# Design review: a minibinder for a bacterial nucleotidyltransferase domain

The target is a polymerase beta nucleotidyltransferase domain-containing protein from Bacteria, possibly one domain of a longer chain. Proteins of this family generally transfer nucleotides onto other molecules. The binder is a minibinder of 83 residues. All structures and binding effects here are computed, not measured, and they could be wrong.

Target sequence: MNKIYAEHEISGIVGPILKAYDVNRAWLFGSYARGDASEESDIDLRIEGGQIKGMFGLGRLYDELTSALKKPVDLVTTEALSHKANVHRVSRFRSNIEEEEKLIYEKQEY

Starting design: SSSSVSSIEIRKLADNALDVLITADDEEEAEELGEKLVEAIAEQNPDYPITPVAHPEDGGFRFHIFIIGGPITDFEFESLLNQ

In silico complex, binder last:
Amino acid sequence: MNKIYAEHEISGIVGPILKAYDVNRAWLFGSYARGDASEESDIDLRIEGGQIKGMFGLGRLYDELTSALKKPVDLVTTEALSHKANVHRVSRFRSNIEEEEKLIYEKQEY
Amino acid sequence: SSSSVSSIEIRKLADNALDVLITADDEEEAEELGEKLVEAIAEQNPDYPITPVAHPEDGGFRFHIFIIGGPITDFEFESLLNQ
């Protein structure tokens, strides 16, 4: 079934998964953050931190997110955006998502 | 040869994604090769972040390499295949 999630529905679905990976924060960006998502829209997520080891760790996280949301996920890590080799390469992308992104998950520290 | 990699198959998965099958026994060696491919793709797509994901598969390792925010062109795709 194609569905357009509300922001809080996405947060509720991804939260337990991100917590299991010890992710620090996650943001929506793209059409879901702007409020113009369609039934065909991917869910665009930026994640920061976590116990994600290499491409295989990211593959497992990707599979869990897509399985739970039943939609394709465009996944970006803060570490990839912040890498010094990429600073000049992705600056337009960073500027665009910084204006639109919405925090949907933050690890609770007591 | 001492390398466990016996083949690398690259194809276009979507306008913004590559599907790479590395036939190999050694996961670490396959991941190192995947990293070199990601670096090459990033060099040719400087405005967009690259997100690689990898999965074990029978006889090898499958990588999906996403170019977030923009499509790979037919010219850039062919350029990548020649590396």

The site on the target is mostly greasy, with charge at its edges. Its helices supply Met55, Phe56, Leu58, Gly59, Tyr62 and Asp63, along with Leu81, Arg89, Val90 and Phe93. The strand from Val73 to Val76 and loop residues such as Phe29, Asp42 and Pro72 complete it.

The starting binder covers this surface with helix 1, strands 3 and 4, and nearby loops. Glu27 and Glu31 on helix 1 lie against target Phe56. Strand 3 runs along target Met55 to Gly59, and Phe61, Phe63 and Phe66 on strand 4 add aromatic contacts. Each round below compares its substitutions with the template, the best design so far.

## 1. Alanine 54 to leucine

This substitution sits on strand 3 of the binder, and it ranks far worse than the template, which stays in place. In the template, Ala54 shares a backbone-to-backbone hydrogen bond with target Met55 and touches both Met55 and Phe56. With leucine, the predicted complex is too uncertain for new contacts to be read. A likely reason is size: the larger side chain may not fit so close to the target.

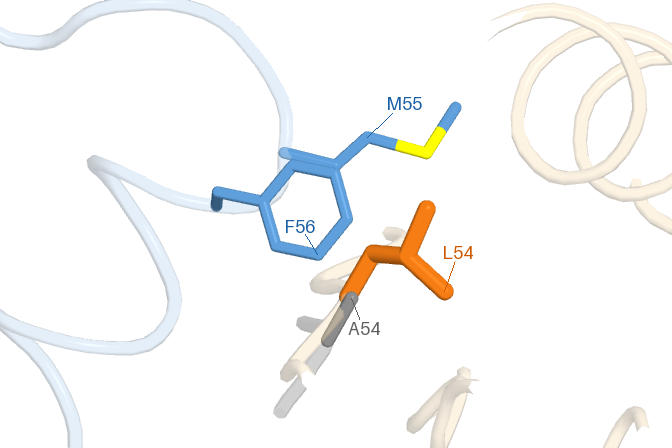
Alanine 54 to leucine, with the old side chain gray, the new one orange and target Met55 and Phe56 blue. The close-ups each come from a single predicted structure, whose polar contacts are dashed; the discussion ignores those that don't recur across predictions.

## 2. Glutamate 31 to alanine

Here the substitution is on helix 1, and it is predicted to diminish binding, so the template is kept. The side chain of Glu31 hydrogen-bonds to the backbone of target Met55 and also rests on target Phe56. The model with alanine gives no reliable placement at this position. Alanine is probably too short to replace what the longer side chain offers.

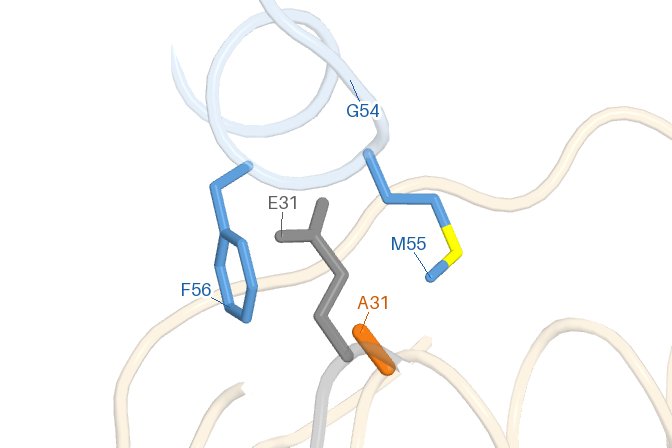
Glutamate 31 to alanine, near target Gly54, Met55 and Phe56.

## 3. Histidine 64 to phenylalanine

On strand 4, this substitution ranks about level with the template, which does not change. His64 has no lasting contact with the target, whereas the new phenylalanine rests against target Tyr62. The added aromatic contact brings no predicted gain, and the contacts do not show why.

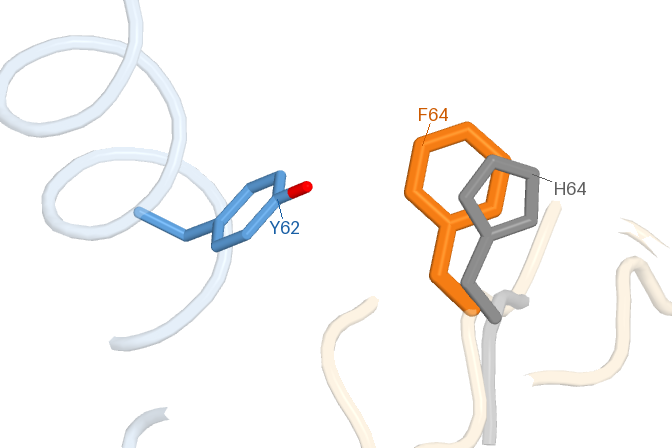
Histidine 64 to phenylalanine, beside target Tyr62.

## 4. Isoleucine 50 to valine

The round trims one nonpolar residue of strand 3 to a slightly smaller one. Predicted binding is essentially unchanged, and the template stays. Neither side chain holds a steady contact with the target, which fits the flat result.

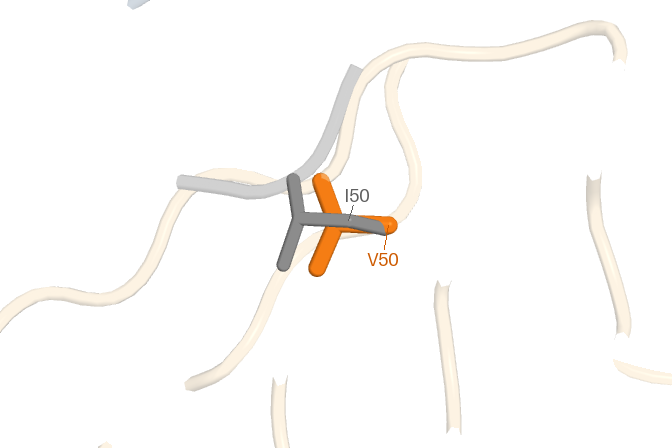
Isoleucine 50 to valine, with no target residue close enough to be drawn.

## 5. Phenylalanine 66 to methionine

This strand 4 substitution ranks better and becomes the new template. Phe66 touches target Tyr62; Met66 keeps that contact and also reaches target Asp74. Nearby, the binder's His64 now hydrogen-bonds to Tyr62 and rests against it. Methionine's flexible, nonpolar side chain may suit this spot better than a rigid ring.

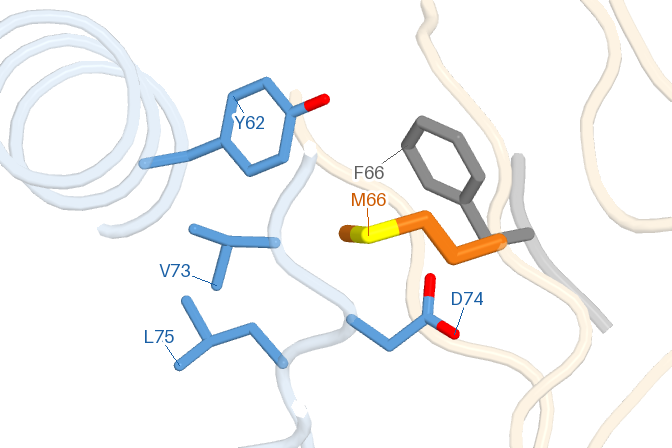
Phenylalanine 66 to methionine, near target Tyr62, Val73, Asp74 and Leu75.

## 6. Alanine 54 to phenylalanine

Position 54 on strand 3 is tried again, now with an aromatic residue. The design ranks far worse, and the template holds. Alanine's close contacts with target Met55 and Phe56 give way to a model without a trustworthy interface. As with leucine, bulk is the likely problem.

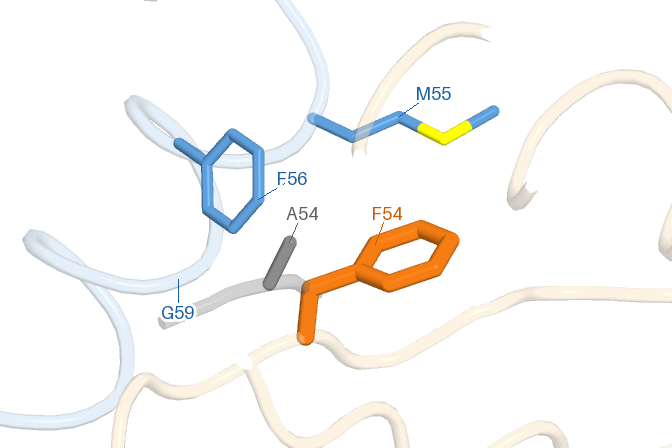
Alanine 54 to phenylalanine, near target Met55, Phe56 and Gly59.

## 7. Phenylalanine 63 to threonine

With this substitution on strand 4, binding is predicted to diminish greatly, and the template is unchanged. Phe63 lies against target Met55, a nonpolar pairing. Threonine is smaller and more polar, so it probably cannot supply the same greasy surface, and its own contacts cannot be read with confidence.

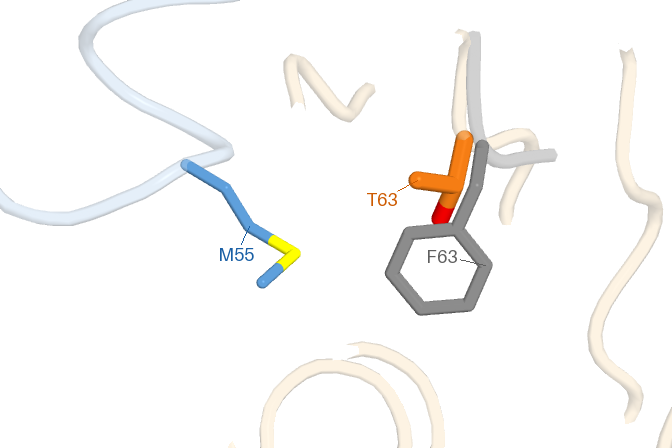
Phenylalanine 63 to threonine, beside target Met55.

## 8. Glutamate 27 to methionine

The substitution replaces a charged residue on helix 1 with a nonpolar one. It ranks worse than the template, which remains. Both Glu27 and Met27 rest on target Phe56, so the listed contacts do not explain the loss.

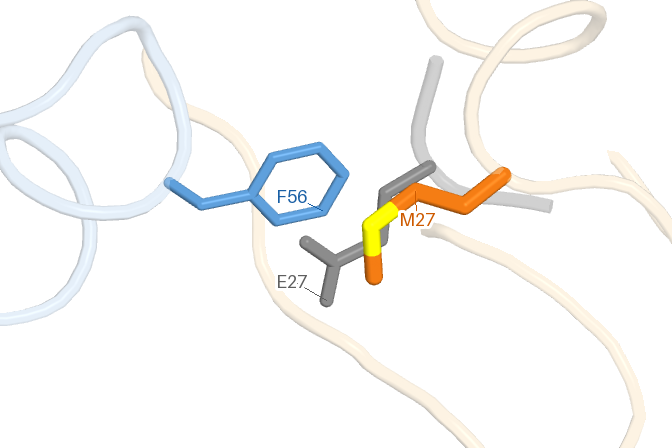
Glutamate 27 to methionine, beside target Phe56.

## 9. Glutamate 27 to aspartate, phenylalanine 61 to glutamine

These two substitutions, on helix 1 and strand 4, together rank worse, and neither is carried forward. Asp27 still touches target Phe56, but Gln61 loses the contact that Phe61 makes with that same residue. Other parts of the binder shift too: Thr51 leaves target Leu75, Val53 leaves target Tyr62, and Phe63 moves from Met55 to Phe56. Losing an aromatic side chain at 61 may contribute, but the pair cannot be separated.

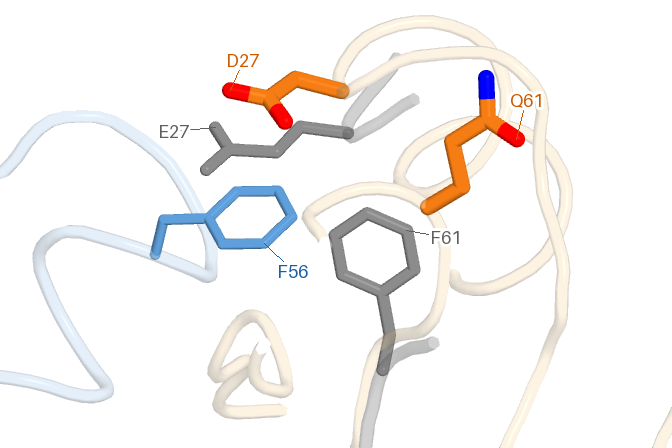
Glutamate 27 to aspartate and phenylalanine 61 to glutamine, around target Phe56.

## 10. Proline 49 to tryptophan, isoleucine 68 to valine

Both substitutions are in binder loops, and the pair scarcely moves predicted binding, leaving the template as it is. Pro49 sits against target Val76, Leu81, Val90 and Phe93; Trp49 gives up Val90 but adds Ala80 and Ile97. Val68 keeps only Phe93, where Ile68 also touches Phe29 and Asp74. Gains from the larger residue may offset losses from the smaller one, though the round cannot show this.

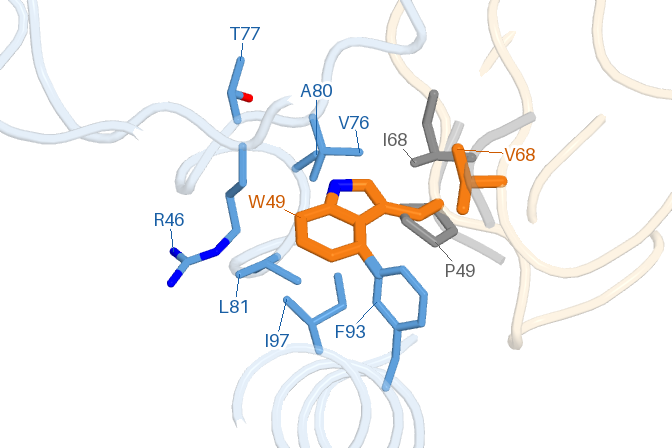
Proline 49 to tryptophan and isoleucine 68 to valine, near target Arg46, Val76, Thr77, Ala80, Leu81, Phe93 and Ile97.

## 11. Valine 53 to phenylalanine

In the middle of strand 3, this substitution ranks far worse, so the template stands. Val53 nestles against target Leu58, Gly59 and Tyr62. The phenylalanine model offers no dependable view of the interface. The space beside these residues is probably too tight for a large ring.

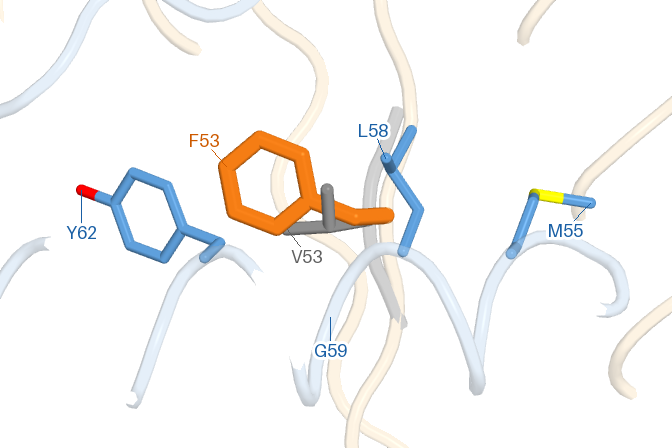
Valine 53 to phenylalanine, near target Met55, Leu58, Gly59 and Tyr62.

## 12. Alanine 14 to arginine

This substitution on strand 1 is predicted to boost binding, and it becomes the new template. Ala14 makes no steady contact with the target. Arg14 forms salt bridges with target Asp42 and Asp74 and lies against Pro72. A positive charge facing two negative ones is a natural explanation for the gain.

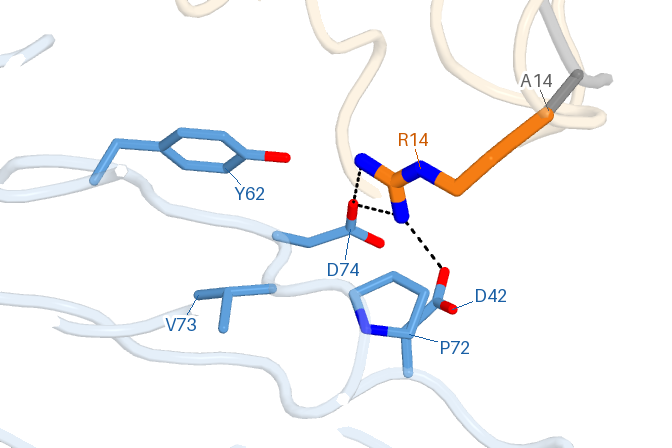
Alanine 14 to arginine, near target Asp42, Tyr62, Pro72, Val73 and Asp74.

## 13. Glycine 69 to alanine

The change adds a single methyl group in a binder loop, and the result ranks worse than the template, which is retained. Neither residue touches the target steadily. Contacts shift elsewhere: Phe61 leaves target Phe56 and Phe63 leaves target Met55, while Ala30 gains Phe56 and Tyr48 gains Phe93. The loop may need glycine's freedom, but the contacts do not settle the cause.

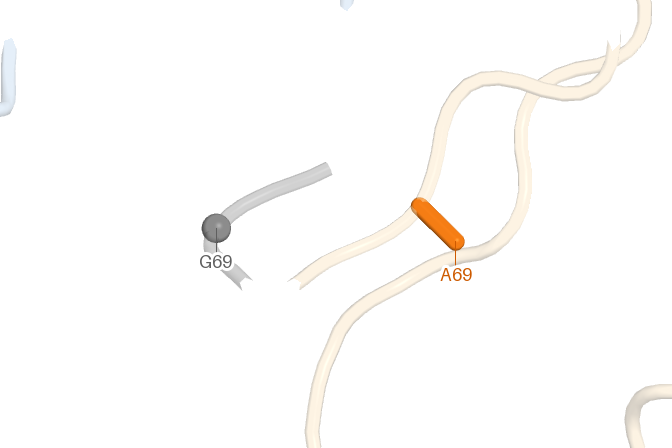
Glycine 69 to alanine, with the old binder laid onto the new pose and no target residue close enough to be drawn.

## 14. Glutamate 35 to lysine, alanine 54 to aspartate

One substitution is on helix 1 and the other on strand 3, and together they rank far worse. The template carries on without them. Glu35 and Ala54 both touch target Met55, and Ala54 also meets Phe56. Neither replacement has a pose that can be relied on. Aspartate brings both charge and extra size to a greasy spot, a plausible cause, but lysine's share is unknown.

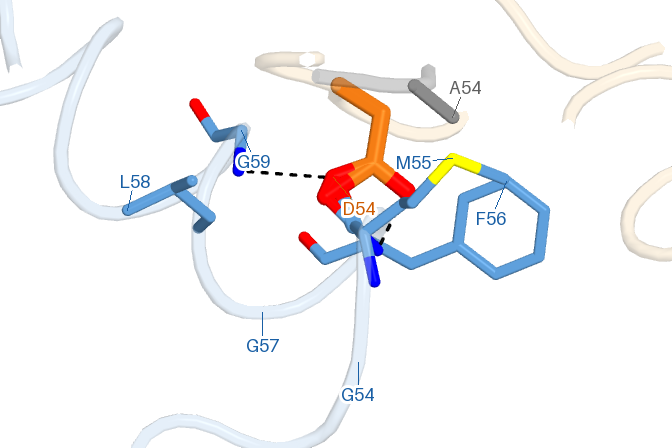
Alanine 54 to aspartate, near target Gly54, Met55, Phe56, Gly57, Leu58 and Gly59.

## 15. Histidine 55 to phenylalanine, phenylalanine 61 to tyrosine

This pair, on strands 3 and 4, ranks better and is taken up as the new template. His55 hydrogen-bonds to target Asp63 and the backbone of Gly59. Phe55 gives up those bonds but rests on Gly59, Tyr62 and Asp63. Tyr61 keeps the contact with target Phe56, and the binder's Ala30 now touches Phe56 too. The wider aromatic contact at 55 may help, but the two substitutions are not tested apart.

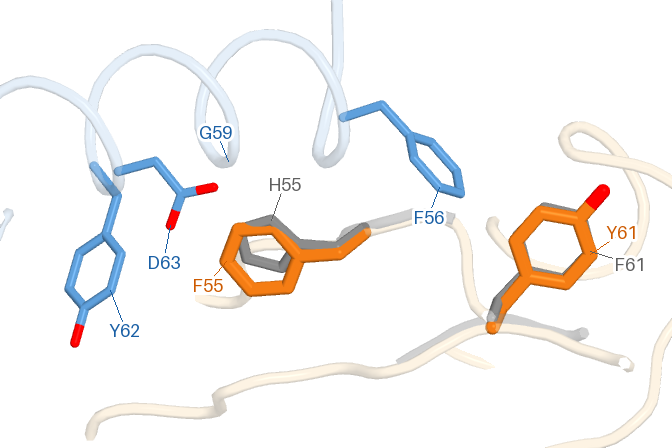
Histidine 55 to phenylalanine and phenylalanine 61 to tyrosine, near target Phe56, Gly59, Tyr62 and Asp63.

## 16. Glutamate 31 to leucine

Helix 1 is revisited with a nonpolar side chain, which ranks about the same as the template and is not carried forward. Leu31 loses the hydrogen bond to the backbone of target Met55 but stays on Phe56. Ala30 drops its contact with Phe56. Leucine's greasy contact may make up for the lost hydrogen bond, which alanine at this position does not manage.

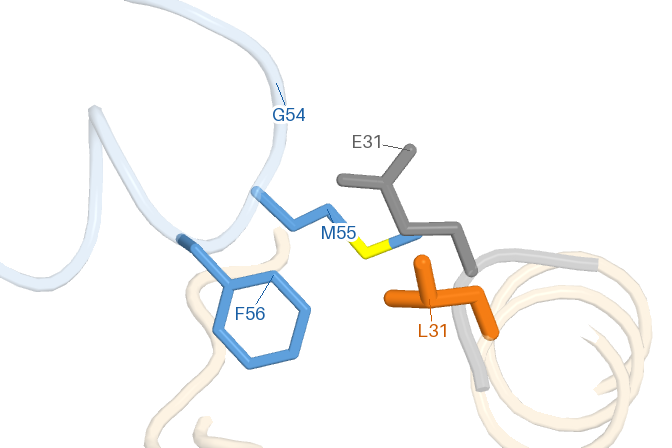
Glutamate 31 to leucine, near target Gly54, Met55 and Phe56.

## The final design

The best design is the template from round 15, carrying Arg14, Phe55, Tyr61 and Met66. It is predicted to bind far better than the starting design, and its modelled interface is confident. Arg14 now also hydrogen-bonds to target Tyr62 and to the backbone of Val73.

Final design: SSSSVSSIEIRKLRDNALDVLITADDEEEAEELGEKLVEAIAEQNPDYPITPVAFPEDGGYRFHIMIIGGPITDFEFESLLNQ

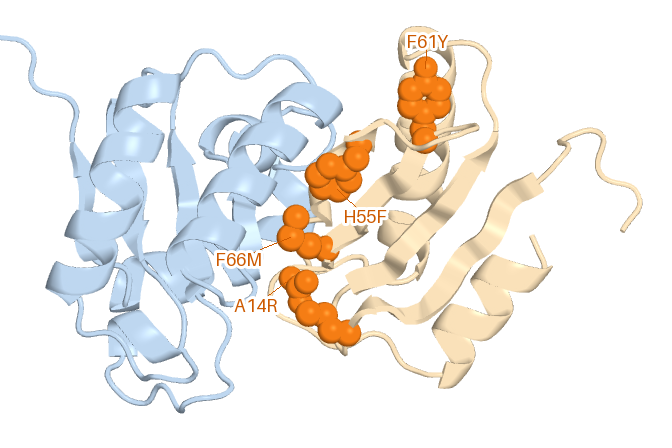
The whole final complex, with the target pale blue, the binder pale orange and the side chains that differ from the start shown as orange spheres.

## What this target wants from a binder

The predictions favor a snug, mostly nonpolar strand 3 against target Met55 to Tyr62. Position 54 should stay small: leucine and phenylalanine both fare far worse, as does aspartate when paired with a change at 35. Position 53 suits valine and not phenylalanine. At 55, phenylalanine looks favorable, though it is tested only alongside tyrosine 61.

On strand 4, position 63 wants a large aromatic residue rather than threonine, and 66 prefers methionine to phenylalanine. Position 61 appears to suit an aromatic residue against target Phe56, but both tests there include a second substitution.

On helix 1, glutamate is the best choice seen at 27. Position 31 needs a side chain longer than alanine, and either glutamate or leucine serves. At the edge of the site, arginine 14 answers the negative charge of target Asp42 and Asp74.

Some positions offer little. Changes at 50 and 64 leave the prediction flat, as does the joint change at 49 and 68. Glycine 69 is best left alone, even without a steady contact of its own. Above all, the predictions advise against bulk at 53 and 54, and against giving up the aromatic side chain at 63.